The target is a tetratrico peptide repeat group 5 domain-containing protein from Micrococcaceae.

Target sequence: MIGTLNEQIEAFWRSAKGKSSQKLREELDELLAQRPAGDAVVLFEQASLHDYLGEEAQAVEPYRAAIATGLDPEKLDEARIQLASTLRNLGETGQAVQLLQLIQASSHVYRDAQAFLALALHDAGDHQEALRVALQTLAPTLSLYGRPVHDYAKELAGTI

Starting binder sequence: QSEEEEEEEFAILLLAIVIEIIEAVIEELEESGDDSEETKERLARLKADLEFFEENLAERLSQ

Predicted starting complex, target first:
Amino acid sequence: MIGTLNEQIEAFWRSAKGKSSQKLREELDELLAQRPAGDAVVLFEQASLHDYLGEEAQAVEPYRAAIATGLDPEKLDEARIQLASTLRNLGETGQAVQLLQLIQASSHVYRDAQAFLALALHDAGDHQEALRVALQTLAPTLSLYGRPVHDYAKELAGTI
Amino acid sequence: QSEEEEEEEFAILLLAIVIEIIEAVIEELEESGDDSEETKERLARLKADLEFFEENLAERLSQ
């Protein structure tokens, strides 16, 4: 039996390496034909293929459309990170920052989002805020390893 | 083991990011021309933090 569309899309991505851009477009278009052209999943996967092919400028509007149309909460935050990464690569760092700031601490990708946020703030020249975010994200990792860093916890909890 | 390796890789990445950003902040403050006691104290703290994070990164990479 054919799996769900999500399972078919996952299989598509697992097998994508080594295929030509034309073959990838044809295969993905065939899968996505199962849903309306304006569907959020369709738009998201179309944007993702543009990114995969190095067509970052072409990925932006389909990502935005997918987000505006409505993705499930977990996929929404993943799409925000992907779009922010694409915008960062295109030099649109302010927009990347704005997207990443929408991702709340309850998100399953919050830690990844904060790492990308630090990079985007750094690229935008806001180095002091970038540092604050990077240190905030790093601090639990230092505590998890526990080694010589407990004495330094006061510095991380203070003002930088 | 894979989760432990991913966590270590994430920590190494974050340390590298923190180091690069601290260096940029130090550079901005030094180039600002602000020689107030507040700025001197902040520079001293940032340089100590930089040394700490560089040592932590080097320690992790040696393992």
């Amino acid at each position: 039996m054919i799996g769900t569309l999500n399972e078919q899309i996952e299989a598509f991505w697992r097998s994508a390496k080594g295929k030509s851009s034309q073959k990838l477009r044809e295969e993905l278009d065939e899968l996505l034909a199962q849903r309306p052209a304006g569907d959020a999943v369709v738009l998201f996967e179309q944007a993702s293929l543009h990114d995969y092919l190095g067509e970052e400028a072409q990925a932006v509007e389909p990502y935005r459309a997918a987000i505006a149309t409505g993705l499930d909460p977990e996929k929404l935050d993943e799409a925000r990170i992907q779009l922010a990464s694409t915008l960062r690569n295109l030099g649109e760092t302010g927009q990347a920052v704005q997207l990443l700031q929408l991702i709340q601490a309850s998100s399953h990708v919050y830690r990844d989002a904060q790492a990308f946020l630090a990079l985007a703030l750094h690229d935008a020249g806001d180095h002091q805020e970038a540092l604050r975010v990077a240190l905030q994200t790093l601090a639990p990792t230092l505590s998890l390893y526990g080694r010589p860093v407990h004495d330094y916890a006061k510095e991380l909890a203070g003002t930088i | 083991q894979s989760e432990e390796e991913e966590e270590e890789e994430f920590a190494i990445l974050l340390l590298a990011i923190v180091i690069e950003i601290i260096e940029a902040v130090i550079e901005e403050l030094e180039e600002s021309g602000d020689d107030s006691e507040e700025t001197k104290e902040r520079l001293a703290r940032l340089k100590a933090d930089l040394e700490f994070f560089e040592e932590n990164l080097a320690e992790r990479l040696s393992q």

All structures and effects described here come from computation, and none was measured in an experiment.

## Mutant 1: F10->Q

Adding F10->Q to the binder should make predicted binding weaker than for the starting design, which is the first baseline. In the binder's first helix, F10 rests against the target's R111, A115 and T137. With glutamine there, the complex cannot be modelled reliably, which suggests that this patch needs a broad nonpolar side chain. F10 stays.

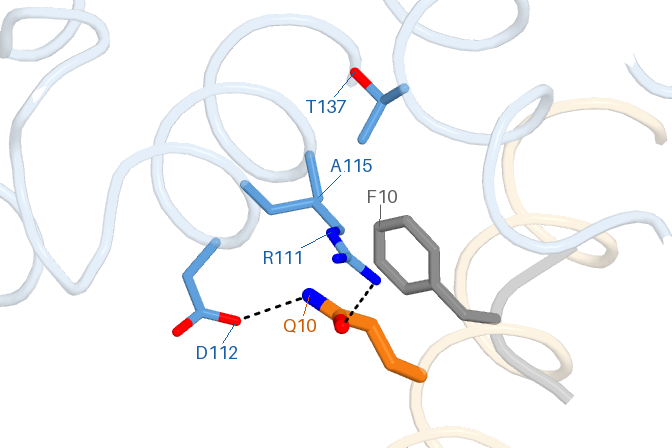
F10->Q beside the target's R111, D112, A115 and T137, with the old side chain in gray, the new one in orange and target residues in blue. In every panel, a dashed line is a polar contact in that particular model; the text counts only contacts that most of the models share.

## Mutant 2: E28->H

The predicted outcome of E28->H is a less stable complex. E28, further along the first helix, lies against the target's H127. Histidine makes no lasting contact in its place, and the binder's A24 also loses touch with H127, so this end of the interface appears to loosen. E28 is retained.

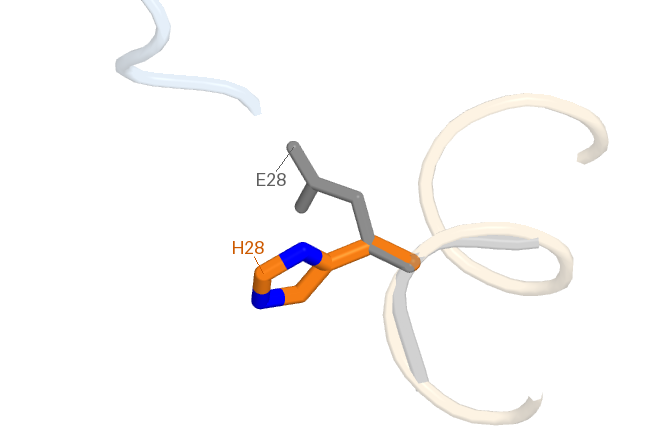
E28->H, with the baseline binder laid onto the new pose and no target residue near enough to draw.

## Mutant 3: E28->F

E28->F in the binder is expected to lower affinity for the target sharply. No trustworthy binding arrangement emerges to replace the contact between E28 and the target's H127. Both rings tried here do worse than glutamate, perhaps because a flexible, acidic side chain sits more easily beside that histidine. The baseline stands.

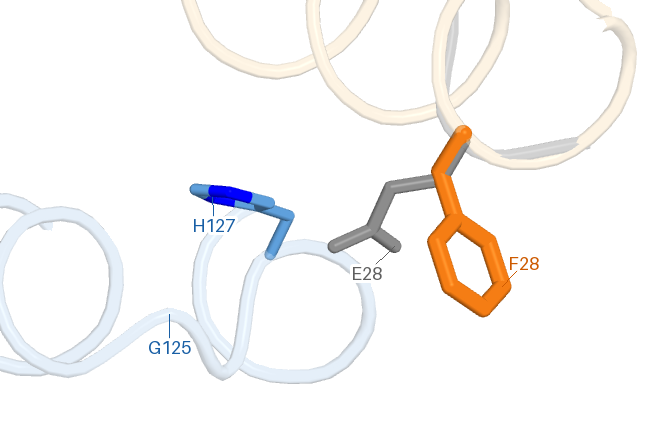
E28->F laid onto the baseline pose, near the target's G125 and H127.

## Mutant 4: E20->T

Adding E20->T should make little difference to predicted binding. Glutamate at this first-helix position leans on the target's H122, and the shorter, neutral threonine does the same. The contact apparently does not need a negative charge. With nothing gained, the baseline keeps E20.

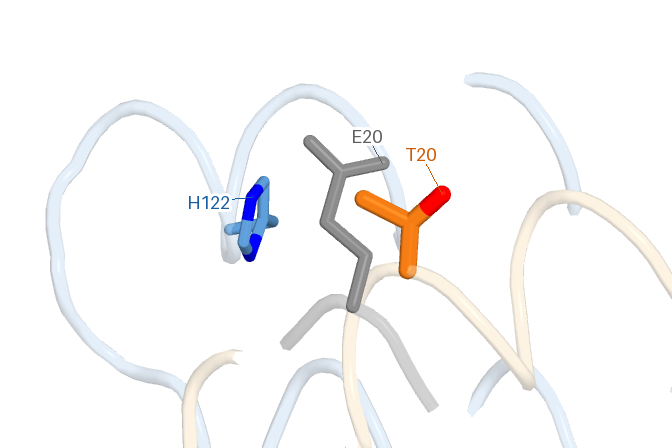
E20->T next to the target's H122.

## Mutant 5: E28->H and R42->N

Together, E28->H and R42->N are predicted to destabilize the complex severely. In the baseline, E28 meets the target's H127, while R42, on the second helix, hydrogen-bonds to the target's Q128. The mutant cannot be placed on the target with confidence. E28->H alone is less damaging, so R42->N probably adds harm, perhaps because asparagine is too short to reach Q128. Neither is kept.

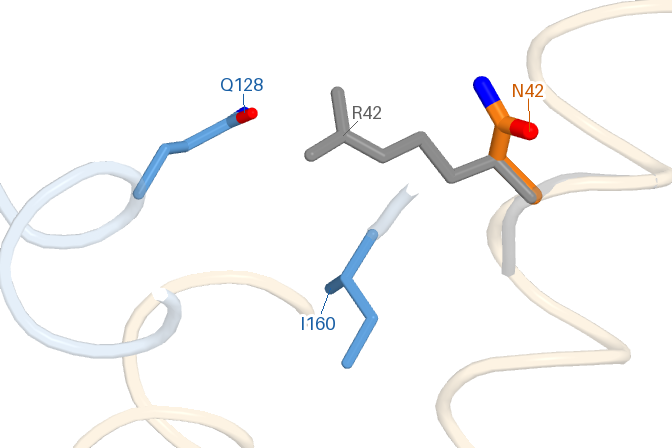
R42->N laid onto the baseline pose, with the target's Q128 and I160.

## Mutant 6: V18->A

V18->A is expected to lower affinity. V18 sits midway along the first helix, against the target's A134 and L135. Alanine only grazes the target's A134 and L138, so removing valine's two methyl groups probably leaves this hydrophobic spot underfilled. V18 remains.

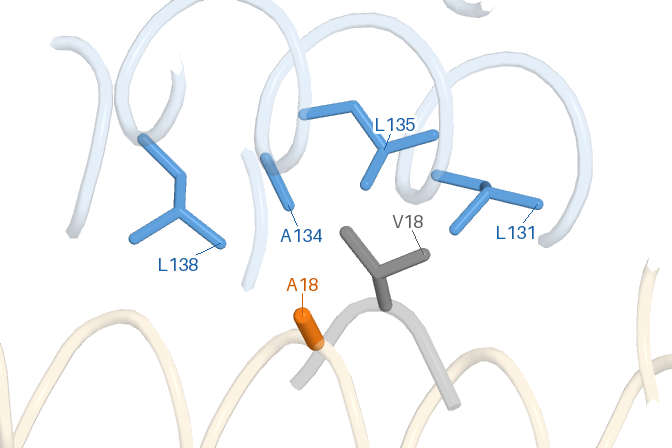
V18->A among the target's L131, A134, L135 and L138.

## Mutant 7: E7->D

With E7->D, modelled binding should be about as tight as before. E7, near the start of the first helix, forms a salt bridge with the target's R111. Aspartate is one carbon shorter but makes the same bridge, so either acid seems to serve. The baseline keeps E7.

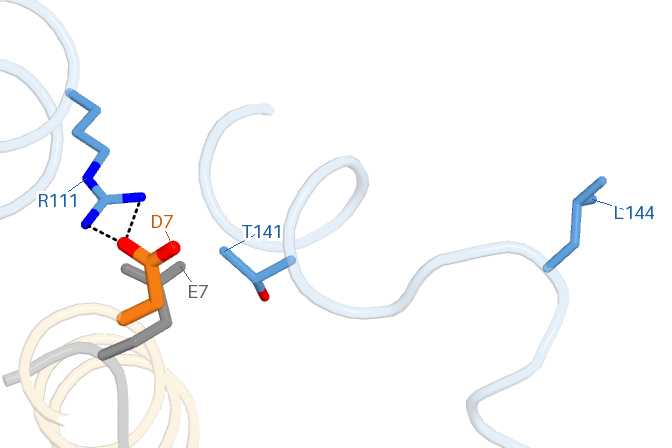
E7->D with the target's R111, T141 and L144.

## Mutant 8: L14->R

The computed outcome of L14->R is a much less stable complex. L14, on the first helix, nestles among the target's A115, T137 and L138, and the arginine mutant yields no dependable model of binding. Burying a long, charged side chain in these largely nonpolar surroundings is probably too costly. The substitution is dropped.

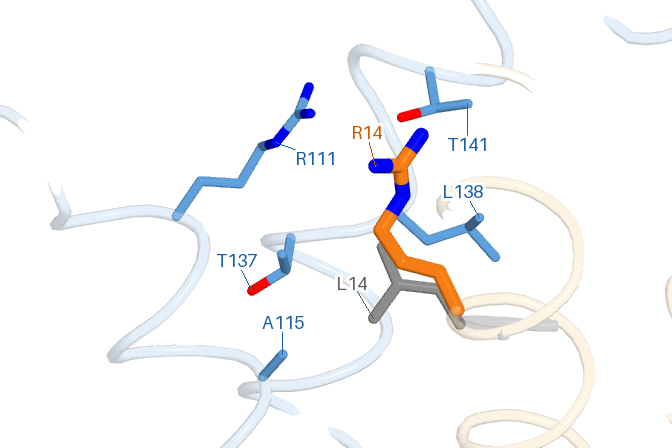
L14->R laid onto the baseline pose, with the target's R111, A115, T137, L138 and T141.

## Mutant 9: E20->R

E20->R is expected to reduce affinity. Where glutamate lies against the target's H122, arginine only brushes it. Since threonine is tolerated, losing the acid is an unlikely explanation, and arginine's length or positive charge is the more plausible cause. E20 stays.

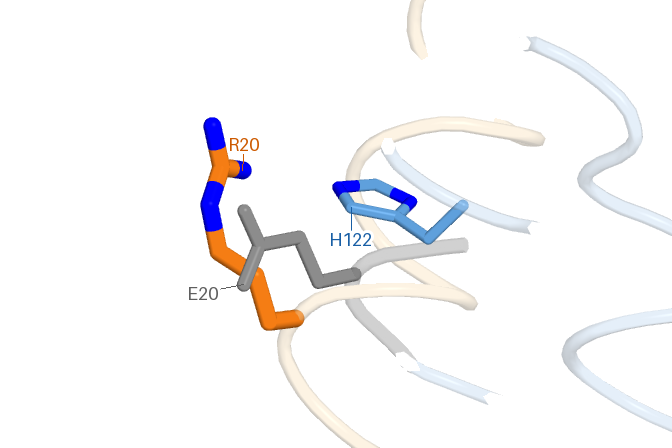
E20->R beside the target's H122.

## Mutant 10: E8->Q and R42->M

Adding E8->Q and R42->M should weaken predicted binding. Position 8, on the first helix, has no persistent target contact with either residue. Methionine cannot reproduce R42's hydrogen bond to the target's Q128, and the binder's A24 also slips away from the target's H127. The lost hydrogen bond is a reasonable suspect, although the two substitutions are not tested separately. Both are discarded.

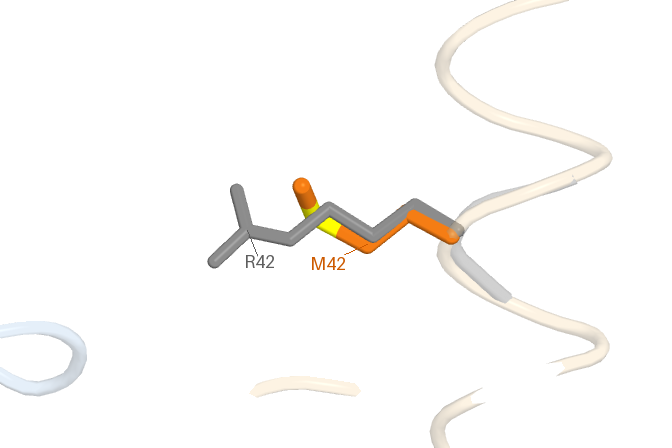
R42->M, with the baseline binder laid onto the new pose and no target residue within drawing range.

## Mutant 11: E8->R

E8->R leaves the predicted stability of the complex essentially unchanged. Neither glutamate nor arginine engages the target steadily, which probably explains why even a charge reversal matters so little here. The baseline carries on with E8.

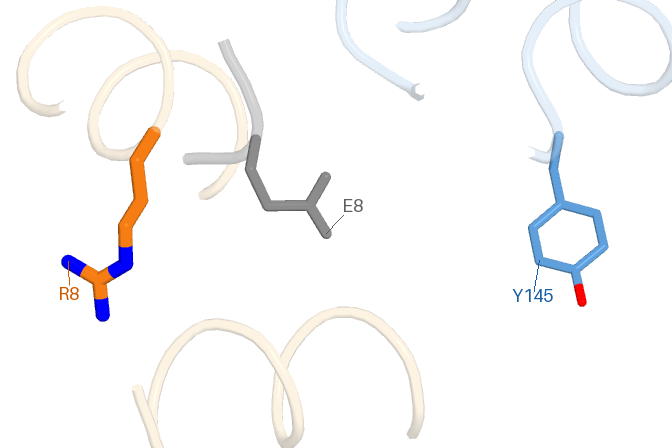
E8->R, shown with the target's Y145.

## Mutant 12: V18->W

V18->W is expected to lower affinity greatly. Valine fits against the target's A134 and L135, whereas tryptophan leaves the binder's placement uncertain, probably because its double ring is too bulky. Taken with the alanine mutant, this suggests a site sensitive to size in both directions. V18 is retained.

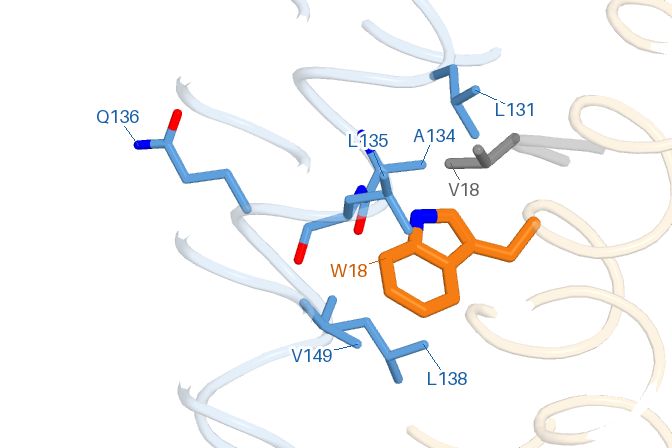
V18->W with the target's L131, A134, L135, Q136, L138 and V149.

## Mutant 13: V25->K and D49->F

Adding V25->K and D49->F should make modelled binding weaker. On the first helix, V25 lies against the target's H127, but lysine gives this up and only skims the target's I160. On the second helix, D49 has no regular partner, while phenylalanine reaches the target's Y152. The loss at H127 may outweigh the new aromatic contact, but the paired result cannot settle that. Neither is carried forward.

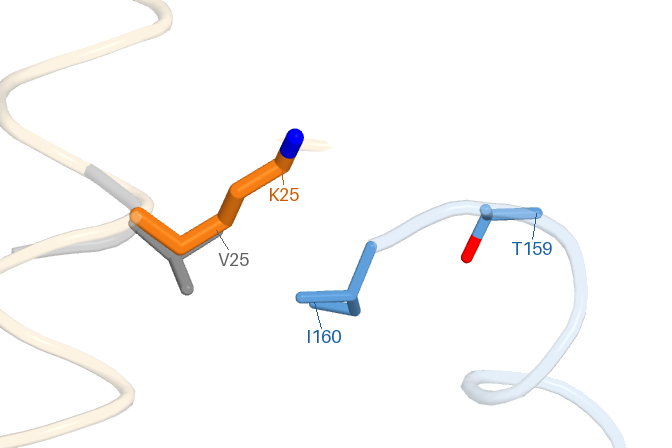
V25->K, with the baseline binder laid onto the new pose, near the target's T159 and I160.

## Mutant 14: E8->D

The predicted outcome of E8->D is a complex about as stable as the baseline. Aspartate, like glutamate, forms no lasting contact with the target. Along with the arginine result, this suggests that position 8 contributes little to the interface. E8 stays.

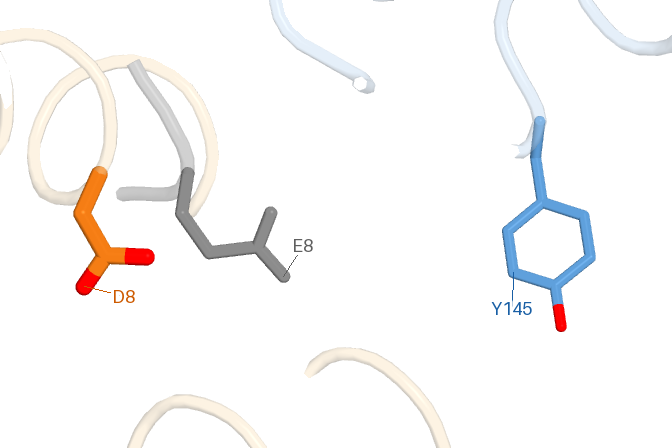
E8->D, shown with the target's Y145.

## Mutant 15: Q63->I

Q63->I is expected to leave affinity intact. This is the binder's last residue, in the tail after the second helix, and neither side chain settles against the target. Added hydrophobicity presumably earns nothing without a surface to cover. Q63 is kept.

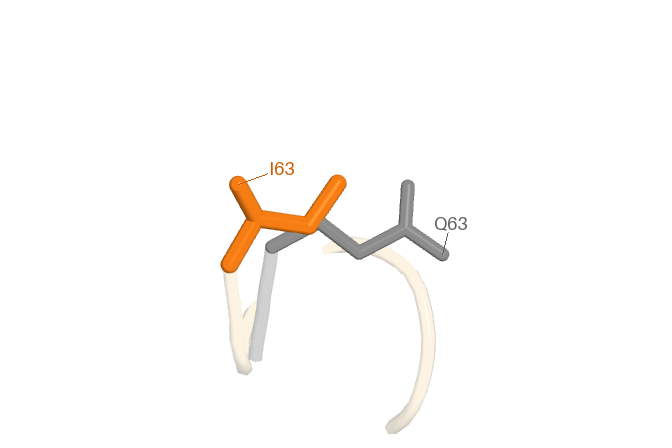
Q63->I, with the baseline binder laid onto the new pose and no target residue close enough to show.

## Mutant 16: R60->L

Adding R60->L should leave predicted binding much the same. R60, late in the second helix, makes only glancing contact with the target's T141 and L142, and leucine makes no steady contact at all. So light a touch appears dispensable. The baseline retains R60.

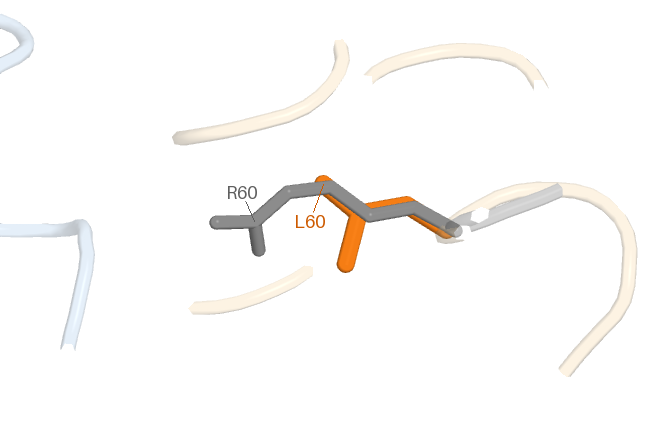
R60->L, with the baseline binder laid onto the new pose and no target residue near enough to appear.

## Mutant 17: D49->R

D49->R is predicted to stabilize the complex. Aspartate finds no partner, but arginine extends from the second helix to lie against the target's Y152 and form a salt bridge with its E155. Length and positive charge both seem to suit this acidic edge of the site. The gain comes even though the binder's E20 and A24 lose their respective contacts with the target's H122 and H127. This mutant becomes the baseline.

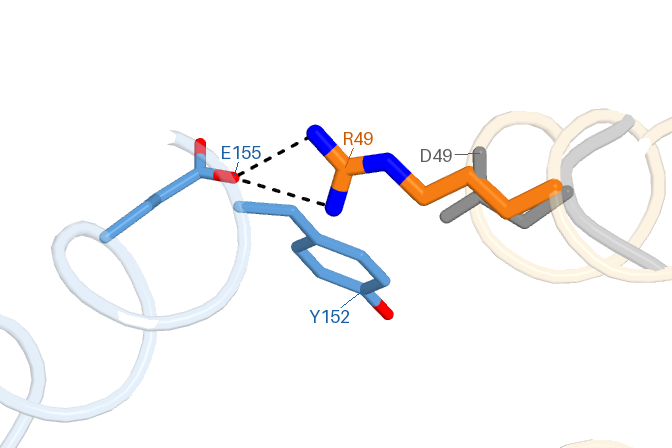
D49->R, with the previous binder laid onto the new pose, beside the target's Y152 and E155.

## Mutant 18: L14->I

L14->I is expected to raise affinity over the baseline carrying R49. Isoleucine preserves leucine's contacts with the target's A115, T137 and L138 and also reaches its A134. The two side chains are equal in size and similarly nonpolar, so branching closer to the backbone probably just fits this hollow better. I14 joins R49 in the baseline.

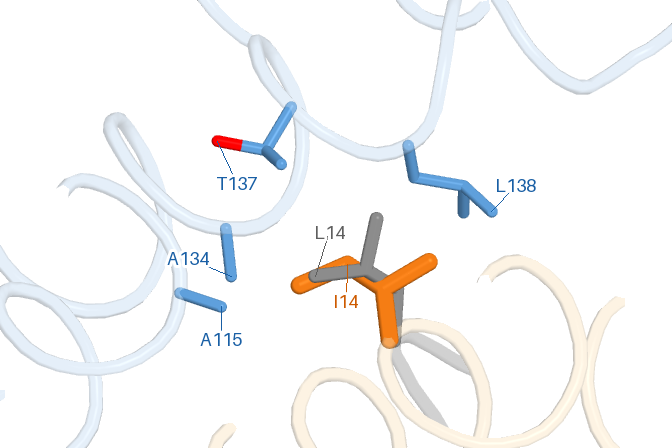
L14->I among the target's A115, A134, T137 and L138.

## Mutant 19: L13->F and F52->Y

Adding L13->F and F52->Y should make predicted binding tighter. L13, on the first helix, has no consistent contact, whereas phenylalanine settles against the target's A115 and F116. On the second helix, F52 lies against the target's Y145, while tyrosine leaves it and only grazes the target's Y152.

Nearby, the binder's I17 gains contact with the target's A115, and E20 returns to the target's H122. The binder's R49 and F53, however, part from the target's Y152 and V149, respectively. The new nonpolar contacts of F13 offer a plausible explanation, but neither substitution is tested alone, so the credit belongs to the pair. Both are kept.

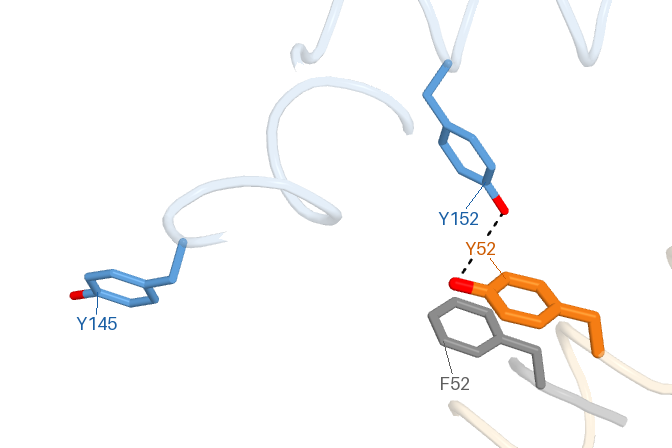
F52->Y with the target's Y145 and Y152.

## The resulting design

The best design overall combines D49->R, L14->I, L13->F and F52->Y. It is predicted to bind far better than the starting design, and its interface is modelled with confidence.

Final binder sequence: QSEEEEEEEFAIFILAIVIEIIEAVIEELEESGDDSEETKERLARLKARLEYFEENLAERLSQ

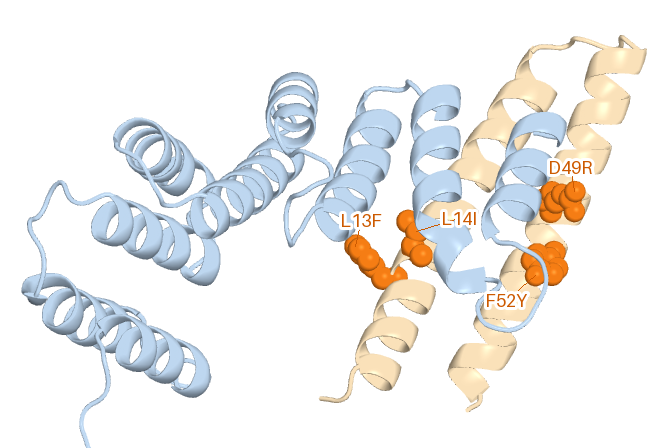
The whole final complex, with the target in pale blue, the binder in pale orange and the side chains that differ from the start as orange spheres.

## What this target wants from a binder

The predictions favor a closely fitted nonpolar face on the binder's first helix. F10, F13, I14 and I17 gather around the target's A115, while I14, L15 and V18 meet the target's L138. The binder's I21 and I22 continue this face over the target's L131, V25 reaches the target's H127, and F53 adds cover for the target's L135 and L138 from the second helix. Among the residues tried, position 10 prefers phenylalanine, position 14 isoleucine and position 18 valine. F13 is favored as part of a pair with Y52.

Around that core, the predictions favor an acid at binder position 7 facing the target's R111, and arginines at 42 and 49 reaching the target's Q128 and E155. Position 20 accepts glutamate or threonine beside the target's H122. Glutamate is the best residue tried at 28, although its contact with H127 is not evident in the final model. Positions 8, 60 and 63 tolerate the single substitutions tried.

The models argue against glutamine at 10, arginine at 14 or 20, a much smaller or larger side chain at 18, and rings at 28. Replacing V25 or R42 also looks risky, though that evidence comes only from paired substitutions.